The binder covers a mixed surface on the 3-hydroxyacyl-ACP dehydratase of Campylobacterota: two helical segments, the loops around them and an adjacent strand. It is a minibinder of 80 residues, with three helices and a short strand. All structures here are computed, and every effect on binding comes from a model's assessment of the interface, with nothing measured.

Target sequence: MTNILTDGLYEIISLDKEAVELQLSDASHPVFKAHFENNPLLPGFLQLDIIAEILDKEVEAIINTKFMKPILPGMCIKYLLSKTKRGQRVQIFDRESNTVSDMRISWQDR

Starting binder: SEEELYRKIEEVVREASRRYGLSEREARELKEALLHLGFGAAKFPGEELEVPRELSPLVLEVLREIFRELIAISERRARQ

The two are predicted to dock like this:
């Protein structure tokens, strides 16, 4: 079932086998409006839900995560996907090629 | 403040644990997920999330339901 949280949250700029570039919604999107401390950022689980939706996969487990910079409304971000022994590494970069997130997960088998 | 965030997270985890029948381990997983995957804005990035065990699909789905509820509440209040 499509994750309603991601509806209208991003647009695909480019899609490749190992790389995806996205334009994020502005701050009017419900995800950015719904926060406890008026701090509109893209939650870590949604960073993964977005790429899972694009690849038509489901996250089985989150092995570890590292967040270096917050992902803000209106940002353009680039996902870099690489395989790991236990599953998938997901790195996210901003327009200036700074790493903003680095996550390791496993996908559900079908 | 950071203390208010932690207090709110504890409240949310307690309510979710009761509603979804979470074990103590699952409740601890949800707390970590809310802090680092949901509300990580209060903690500056650059640290690896140290999770003793992998986060399960159940906990991830509960996390999603919490955000859906927060959005629904926000939208209802906006209509008033």

At the outset, the binder's third helix lies across the target's Pro30, Val31, Ala34, Pro43, Phe45 and Ile62, with salt bridges to Asp49 and Arg86. Binder Leu37, in the second helix, makes backbone hydrogen bonds with target Gly44 and Phe45, while side chains from all three helices gather around target Phe36. Each round mutates the template, meaning the best design so far.

## Round 1: Leu49Asn

If Leu49Asn is introduced, the predicted verdict for binding is no real change. On the binder's strand, leucine only grazes target Thr65. Asparagine rests against target Phe67 and hydrogen-bonds to its backbone, and binder Lys43 gains a salt bridge with target Glu37. These polar contacts may only repay the cost of shedding water. The template stays.

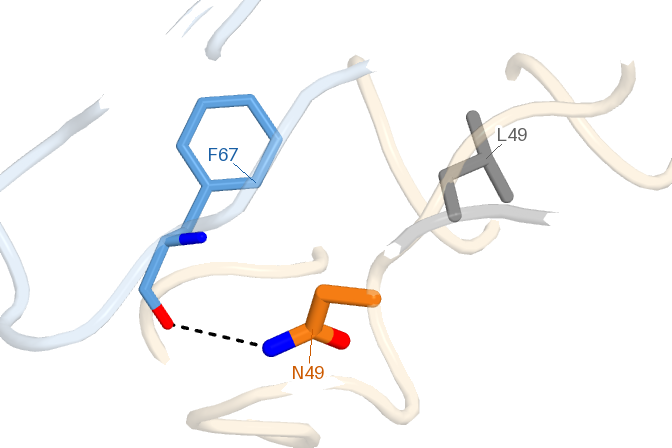
Leu49Asn near target Phe67, old binder overlaid on the new pose, with the old side chain gray, the new one orange and target residues blue. Here and below, any dashes link polar atoms that lie close in one sampled model; the text counts only contacts that most of the models share.

## Round 2: Gly38Lys/Leu70Ala

The likely effect of Gly38Lys/Leu70Ala is that binding gets weaker. Gly38, in the second helix, sits lightly against target Pro43 and Phe45, whereas lysine reaches Phe36. In the third helix, Leu70 gives up Phe36, and alanine just brushes target Ala34. Binder Lys8 also leaves Phe36, and Leu37 loses both backbone hydrogen bonds. Crowding by the lysine or the loss of leucine's bulk could be responsible, and neither mutation is kept.

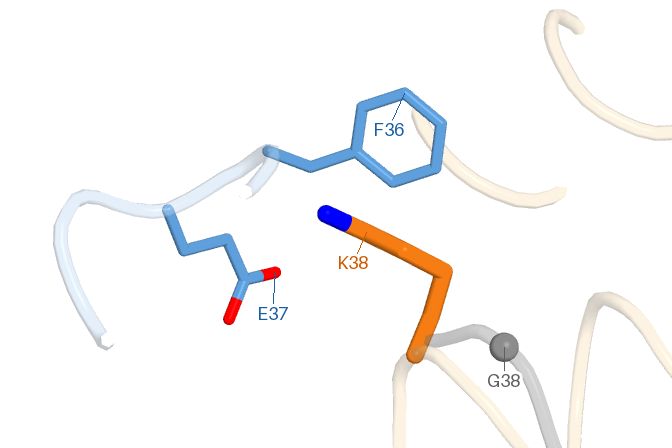
Gly38Lys with target Phe36 and Glu37, old binder overlaid on the new pose.

## Round 3: Phe67Glu/Glu75Lys

What Phe67Glu/Glu75Lys does, in the prediction, is reduce binding. Both positions are in the third helix, where the binder's Phe67 lies against target Pro43 and Phe45 and Glu75 only skims Pro30. The variant cannot be placed reliably, so its contacts are unknown. A carboxylate on that nonpolar patch is the natural suspect, though the charge reversal at 75 may contribute. The pair is dropped.

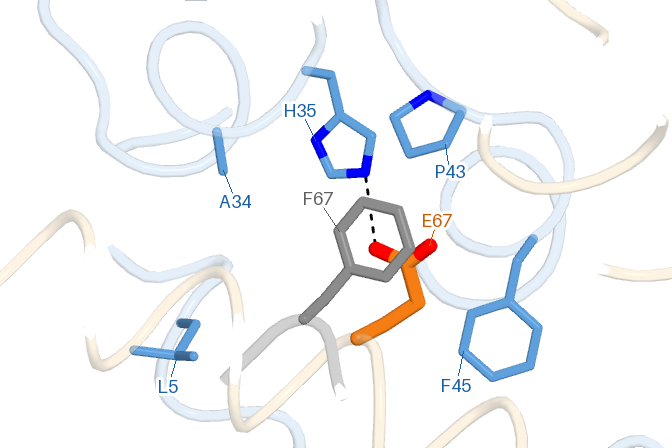
Phe67Glu among target Leu5, Ala34, His35, Pro43 and Phe45.

## Round 4: Glu47Val

In the Glu47Val variant, the modelled interaction with the target is preserved. This binder loop position has only glancing contact with target Phe67, and valine adds an equally light touch on Met68. It seems too peripheral for the loss of charge to matter, and the template is unchanged.

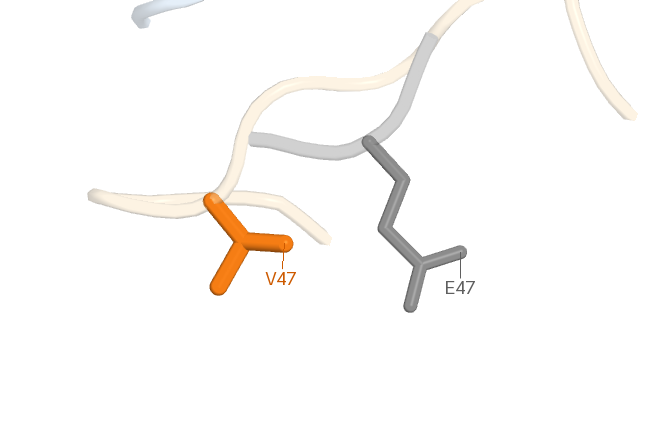
Glu47Val, old binder overlaid on the new pose, with no target residue near enough to draw.

## Round 5: Lys8Leu/Glu54Asn

Looking at Lys8Leu/Glu54Asn, the computed binding verdict is neutral. Leucine in the first helix meets target Phe36 just as lysine does. In the third helix, Asn54 trades glutamate's contact with target Ala61 and salt bridge to Arg86 for a backbone hydrogen bond with Ile62. Binder Leu70 also slips off Phe36. The salt bridge looks dispensable, or else compensated, and the pair is not adopted.

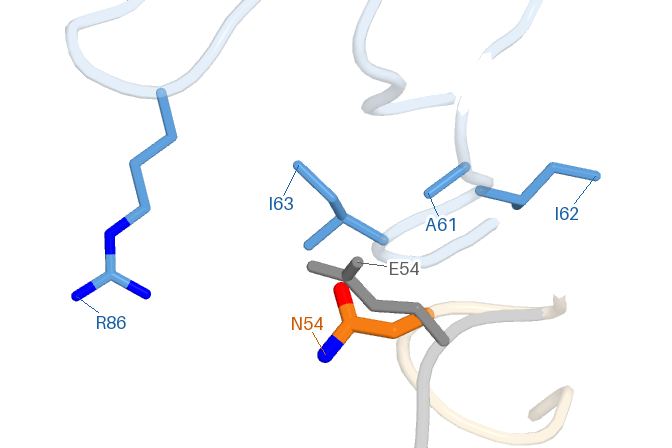
Glu54Asn with target Ala61, Ile62, Ile63 and Arg86.

## Round 6: Pro45Ala/Pro52Ser

With Pro45Ala/Pro52Ser introduced, the predicted verdict is improvement. These loop positions flank the binder's strand. Position 45 loses a faint contact with target Pro70, position 52 gains one with Ile63, and binder Glu54 leaves target Ala61. Those changes hardly explain the gain. Removing prolines frees the backbone and might help the strand settle, but neither mutation can be credited alone. Both enter the template.

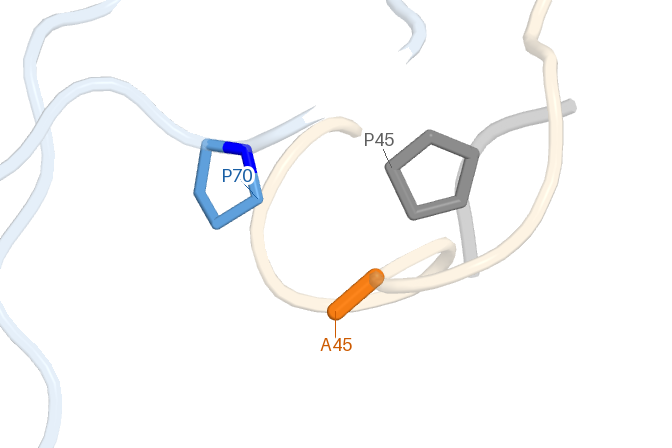
Pro45Ala near target Pro70, old binder overlaid on the new pose.

## Round 7: Ile71Lys

The likely effect of Ile71Lys is that binding gets much weaker. Ile71, in the third helix, nestles against target Pro30 and Val31, and with lysine no dependable pose emerges. As this is a single mutation, the loss belongs to this position. Presumably a flexible, charged side chain cannot replace a compact hydrophobic one on that patch. Isoleucine stays.

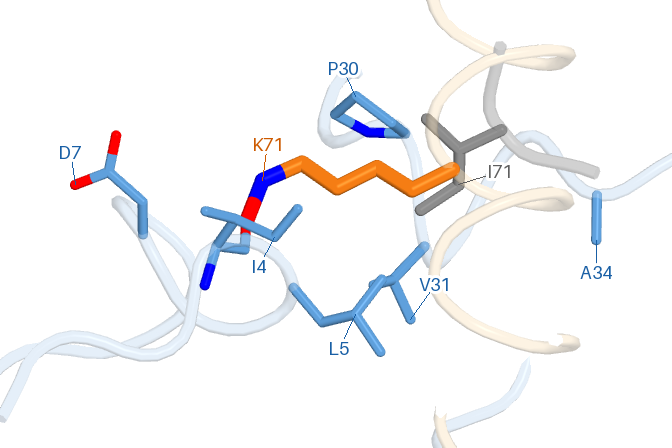
Ile71Lys with target Ile4, Leu5, Asp7, Pro30, Val31 and Ala34.

## Round 8: Pro57Val

What Pro57Val does is boost predicted binding, by a large margin. Early in the third helix, proline rests on target Glu60, while valine only brushes Val59 and Glu60. The whole pose shifts, however. Binder Glu2 reaches target Phe36, and binder Ala41 settles on target Phe67 and Lys69. Binder Glu48 leaves target Met68, and binder Leu49 loses the packing and backbone hydrogen bond it has by now made with target Phe67.

Valine's own contacts are too slight to account for the gain. More plausibly, replacing proline restores a backbone amide and lets the helix and neighboring strand sit differently. This becomes the template.

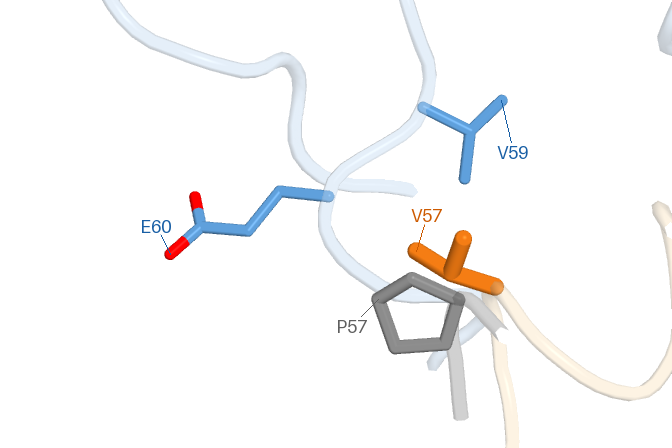
Pro57Val beside target Val59 and Glu60.

## Round 9: Leu49Met

In the Leu49Met variant, the interaction is predicted to hold steady. In the shifted pose, this binder strand residue makes a backbone hydrogen bond with target Thr65, and methionine keeps it. A main-chain bond can be made with either side chain, which fits the result. Leucine remains.

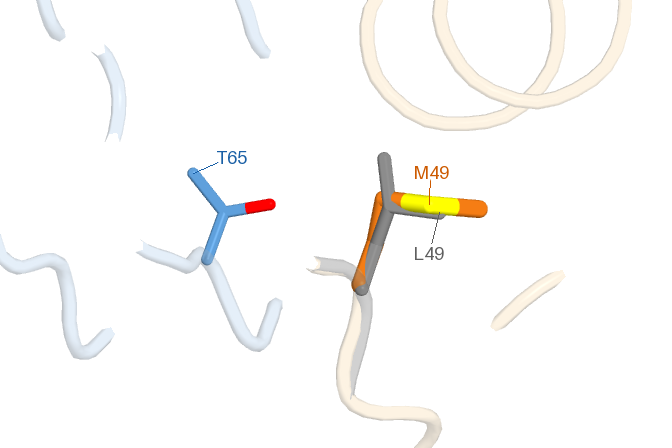
Leu49Met beside target Thr65.

## Round 10: Val13Thr/Ser74His

Looking at Val13Thr/Ser74His, the modelled verdict is neutral. Position 13, in the first helix, has no lasting target contact with either residue. Toward the end of the third helix, serine sits on target Ala34, while the larger histidine leans on Lys33 instead. This looks like an even exchange at the rim, and the template stands.

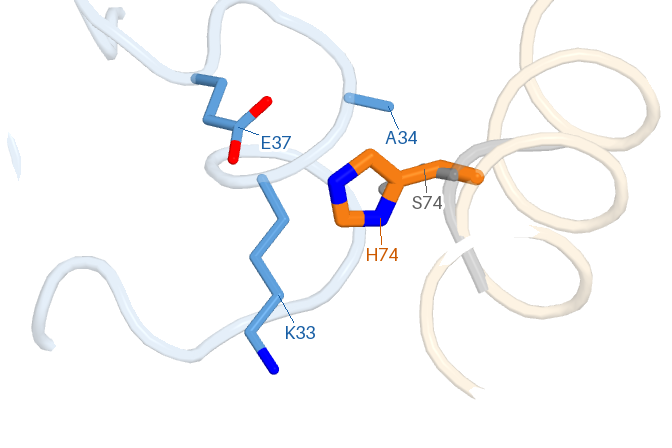
Ser74His with target Lys33, Ala34 and Glu37.

## Round 11: Lys8Leu/Val12Phe

If Lys8Leu/Val12Phe is introduced, binding is expected to improve. In this pose, neither first-helix position touches the target consistently, before or after. Yet binder Leu70 and Ile71 both gain contact with target Ala34, while binder Arg64 leaves target Phe45 and Arg68 leaves target Leu5.

The more hydrophobic pair may repack the binder and so adjust its third helix. Lys8Leu also appears in neutral round 5, but with another partner and template, so that does not isolate Val12Phe. Both are carried forward.

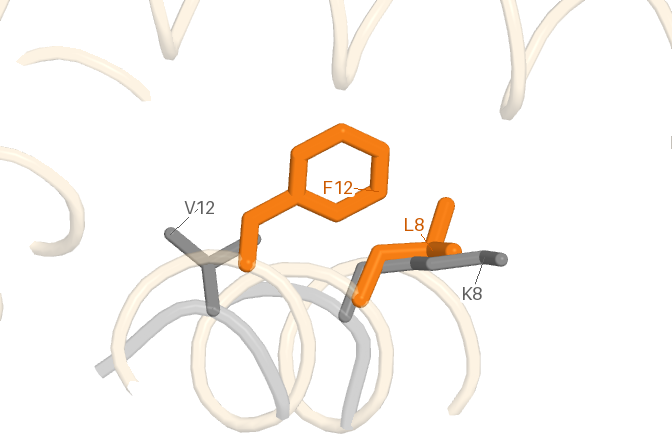
Lys8Leu and Val12Phe, with no target residue near enough to draw.

## Round 12: Glu50Gly/Arg53Ala

The likely effect of Glu50Gly/Arg53Ala is that binding gets neither stronger nor weaker. Strand position 50 stays in loose contact around target Ile63 and Asn64. Arg53, in the third helix, lies on target Glu60 and Ala61 and forms a salt bridge with Glu60, whereas alanine scarcely reaches them.

Elsewhere, binder His36 gains a hydrogen bond to target Thr65 and contact with Phe67, and binder Glu48 swaps its hydrogen bond to target Asn64 for packing on Lys66. Binder Ala42 leaves target Leu41. Gains and losses may cancel, and the template is retained.

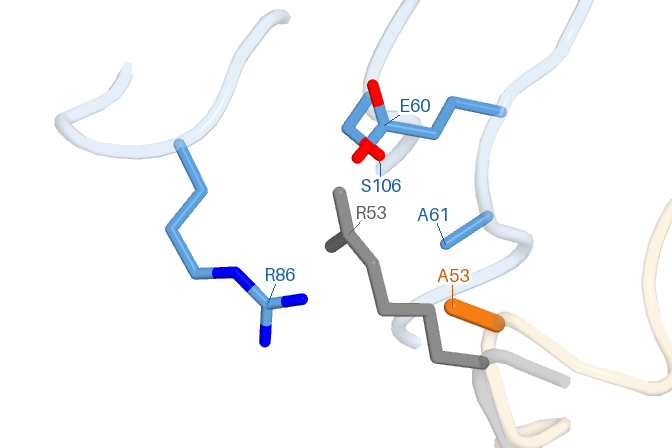
Arg53Ala with target Glu60, Ala61, Arg86 and Ser106.

## Round 13: Leu49Glu/Leu60Phe

What Leu49Glu/Leu60Phe does, by the computation, is reduce binding. Glu49 keeps the strand's backbone bond to target Thr65. In the third helix, Leu60 fits against target Val59 and Ile62, and phenylalanine extends this to Phe45, Leu48 and Asp49. Binder His36 gains hydrogen bonds to target Thr65 and contact with Phe67, but binder Ser56 comes off target Ile62.

A wider footprint need not be a better fit. The ring may crowd its site, or the new charge on the strand may be costly. Neither is kept.

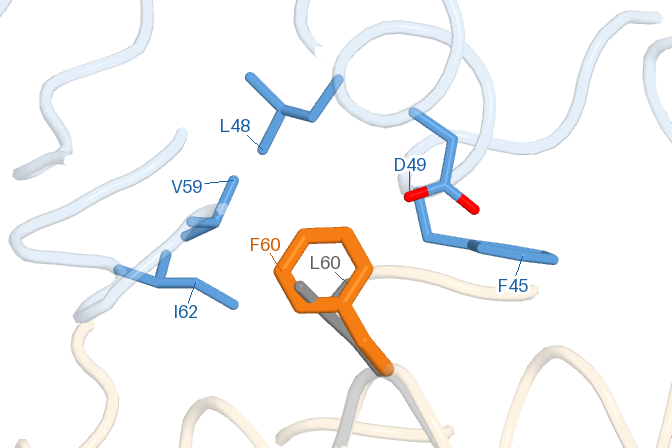
Leu60Phe among target Phe45, Leu48, Asp49, Val59 and Ile62.

## Round 14: Glu50Gln

In the Glu50Gln variant, predicted binding is preserved. Both side chains only graze target Ile63 and Asn64, and binder Glu48 loses its hydrogen bond to Asn64 at no evident cost. As glycine suggests in round 12, this strand position seems to need no charge. The template is left alone.

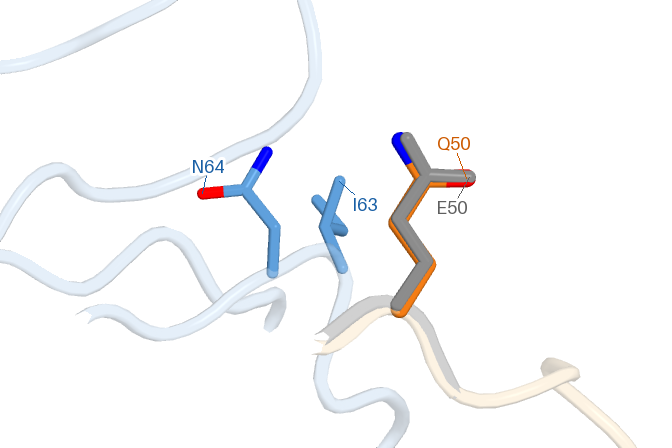
Glu50Gln beside target Ile63 and Asn64.

## Round 15: Arg53Asn

Looking at Arg53Asn, the predicted verdict is neutral. Asparagine keeps the contact with target Ala61 but loses Glu60, salt bridge included. With no second mutation to compensate, this is clearer evidence that the bridge adds little, perhaps because water competes for both charges. Arg53 remains in the template.

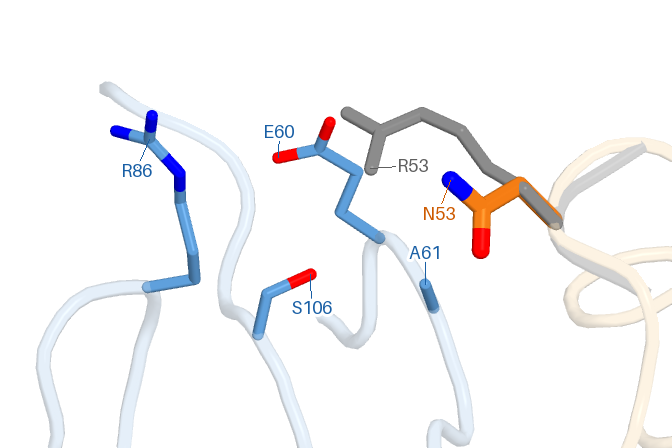
Arg53Asn with target Glu60, Ala61, Arg86 and Ser106.

## Round 16: Glu2Ile/Phe67His

With Glu2Ile/Phe67His introduced, the expected verdict is no change. Isoleucine, at the start of the first helix, keeps glutamate's contact with target Phe36. Histidine at binder position 67 holds on to target Leu5, Pro43 and Phe45, losing only His35. Binder His36 engages target Thr65 and Phe67, binder Arg68 regains target Leu5, and binder Ala42 leaves target Leu41.

A flat ring seems able to stand in for phenylalanine where the glutamate of round 3 may not, though both come with a second mutation. The template stays.

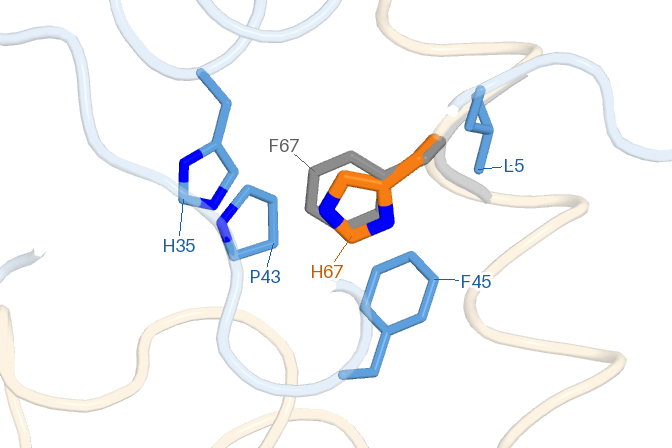
Phe67His among target Leu5, His35, Pro43 and Phe45.

## Round 17: Glu2Lys/Arg64Ile

The likely effect of Glu2Lys/Arg64Ile is that binding gets far weaker. In the template, Glu2 touches target Phe36, while Arg64, midway along the third helix, lies against target Leu5 and forms a salt bridge with Asp49. The variant has no trustworthy pose. Isoleucine cannot pair with Asp49, and position 2 does without its acid in round 16, so suspicion falls on Arg64Ile. Lysine at position 2 could still be harmful, and both are discarded.

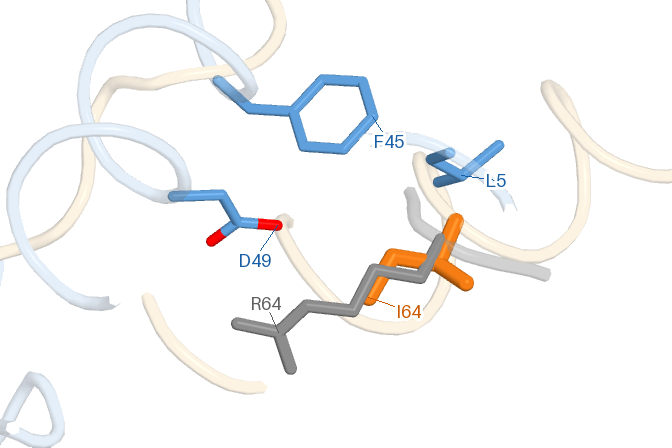
Arg64Ile with target Leu5, Phe45 and Asp49, the variant overlaid on the template's pose.

## The resulting design and its target

The best design is the template from round 11, carrying Lys8Leu/Val12Phe/Pro45Ala/Pro52Ser/Pro57Val. It is predicted to bind far better than the starting binder, with a confidently modelled interface.

Final binder: SEEELYRLIEEFVREASRRYGLSEREARELKEALLHLGFGAAKFAGEELEVSRELSVLVLEVLREIFRELIAISERRARQ

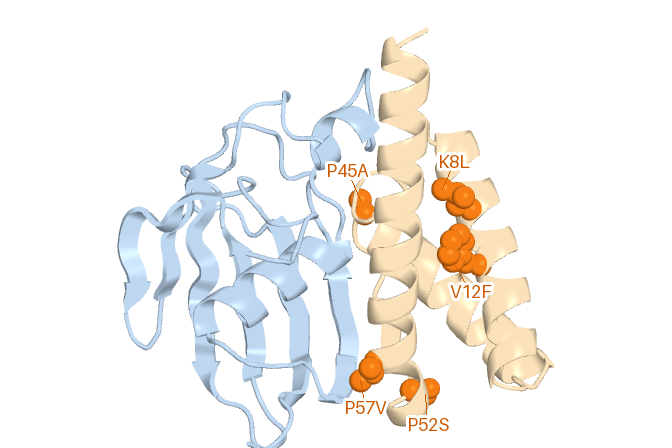
The whole final complex, with the target pale blue, the binder pale orange and side chains that differ from the start as orange spheres.

The predictions favor a largely hydrophobic third helix. The clearest requirement is a nonpolar side chain like Ile71 against target Pro30, Val31 and Ala34, with Leu70 alongside. Binder position 67 suits a ring over target Leu5, Pro43 and Phe45, and leucine at 60 and 63 covers target Val59, Ile62 and Phe45. Arg64 opposite target Asp49 looks worth keeping, whereas the salt bridges to target Glu60 and Arg86 appear optional.

Backbone hydrogen bonds secure the rest: binder Leu37 with target Gly44 and Phe45, binder Gly46 with target Phe67, and binder Leu49 with target Thr65. The binder's Glu2, Leu5 and Phe39 surround target Phe36. The predicted gains come from positions with little direct contact, through replacing the prolines around the binder's strand and making positions 8 and 12 more hydrophobic.

Above all, the predictions argue against lysine at binder position 71. On the weaker evidence of paired mutations, they also discourage an acid at 67, losing Arg64, adding bulk at 38 while trimming 70, and combining an acid at 49 with a ring at 60.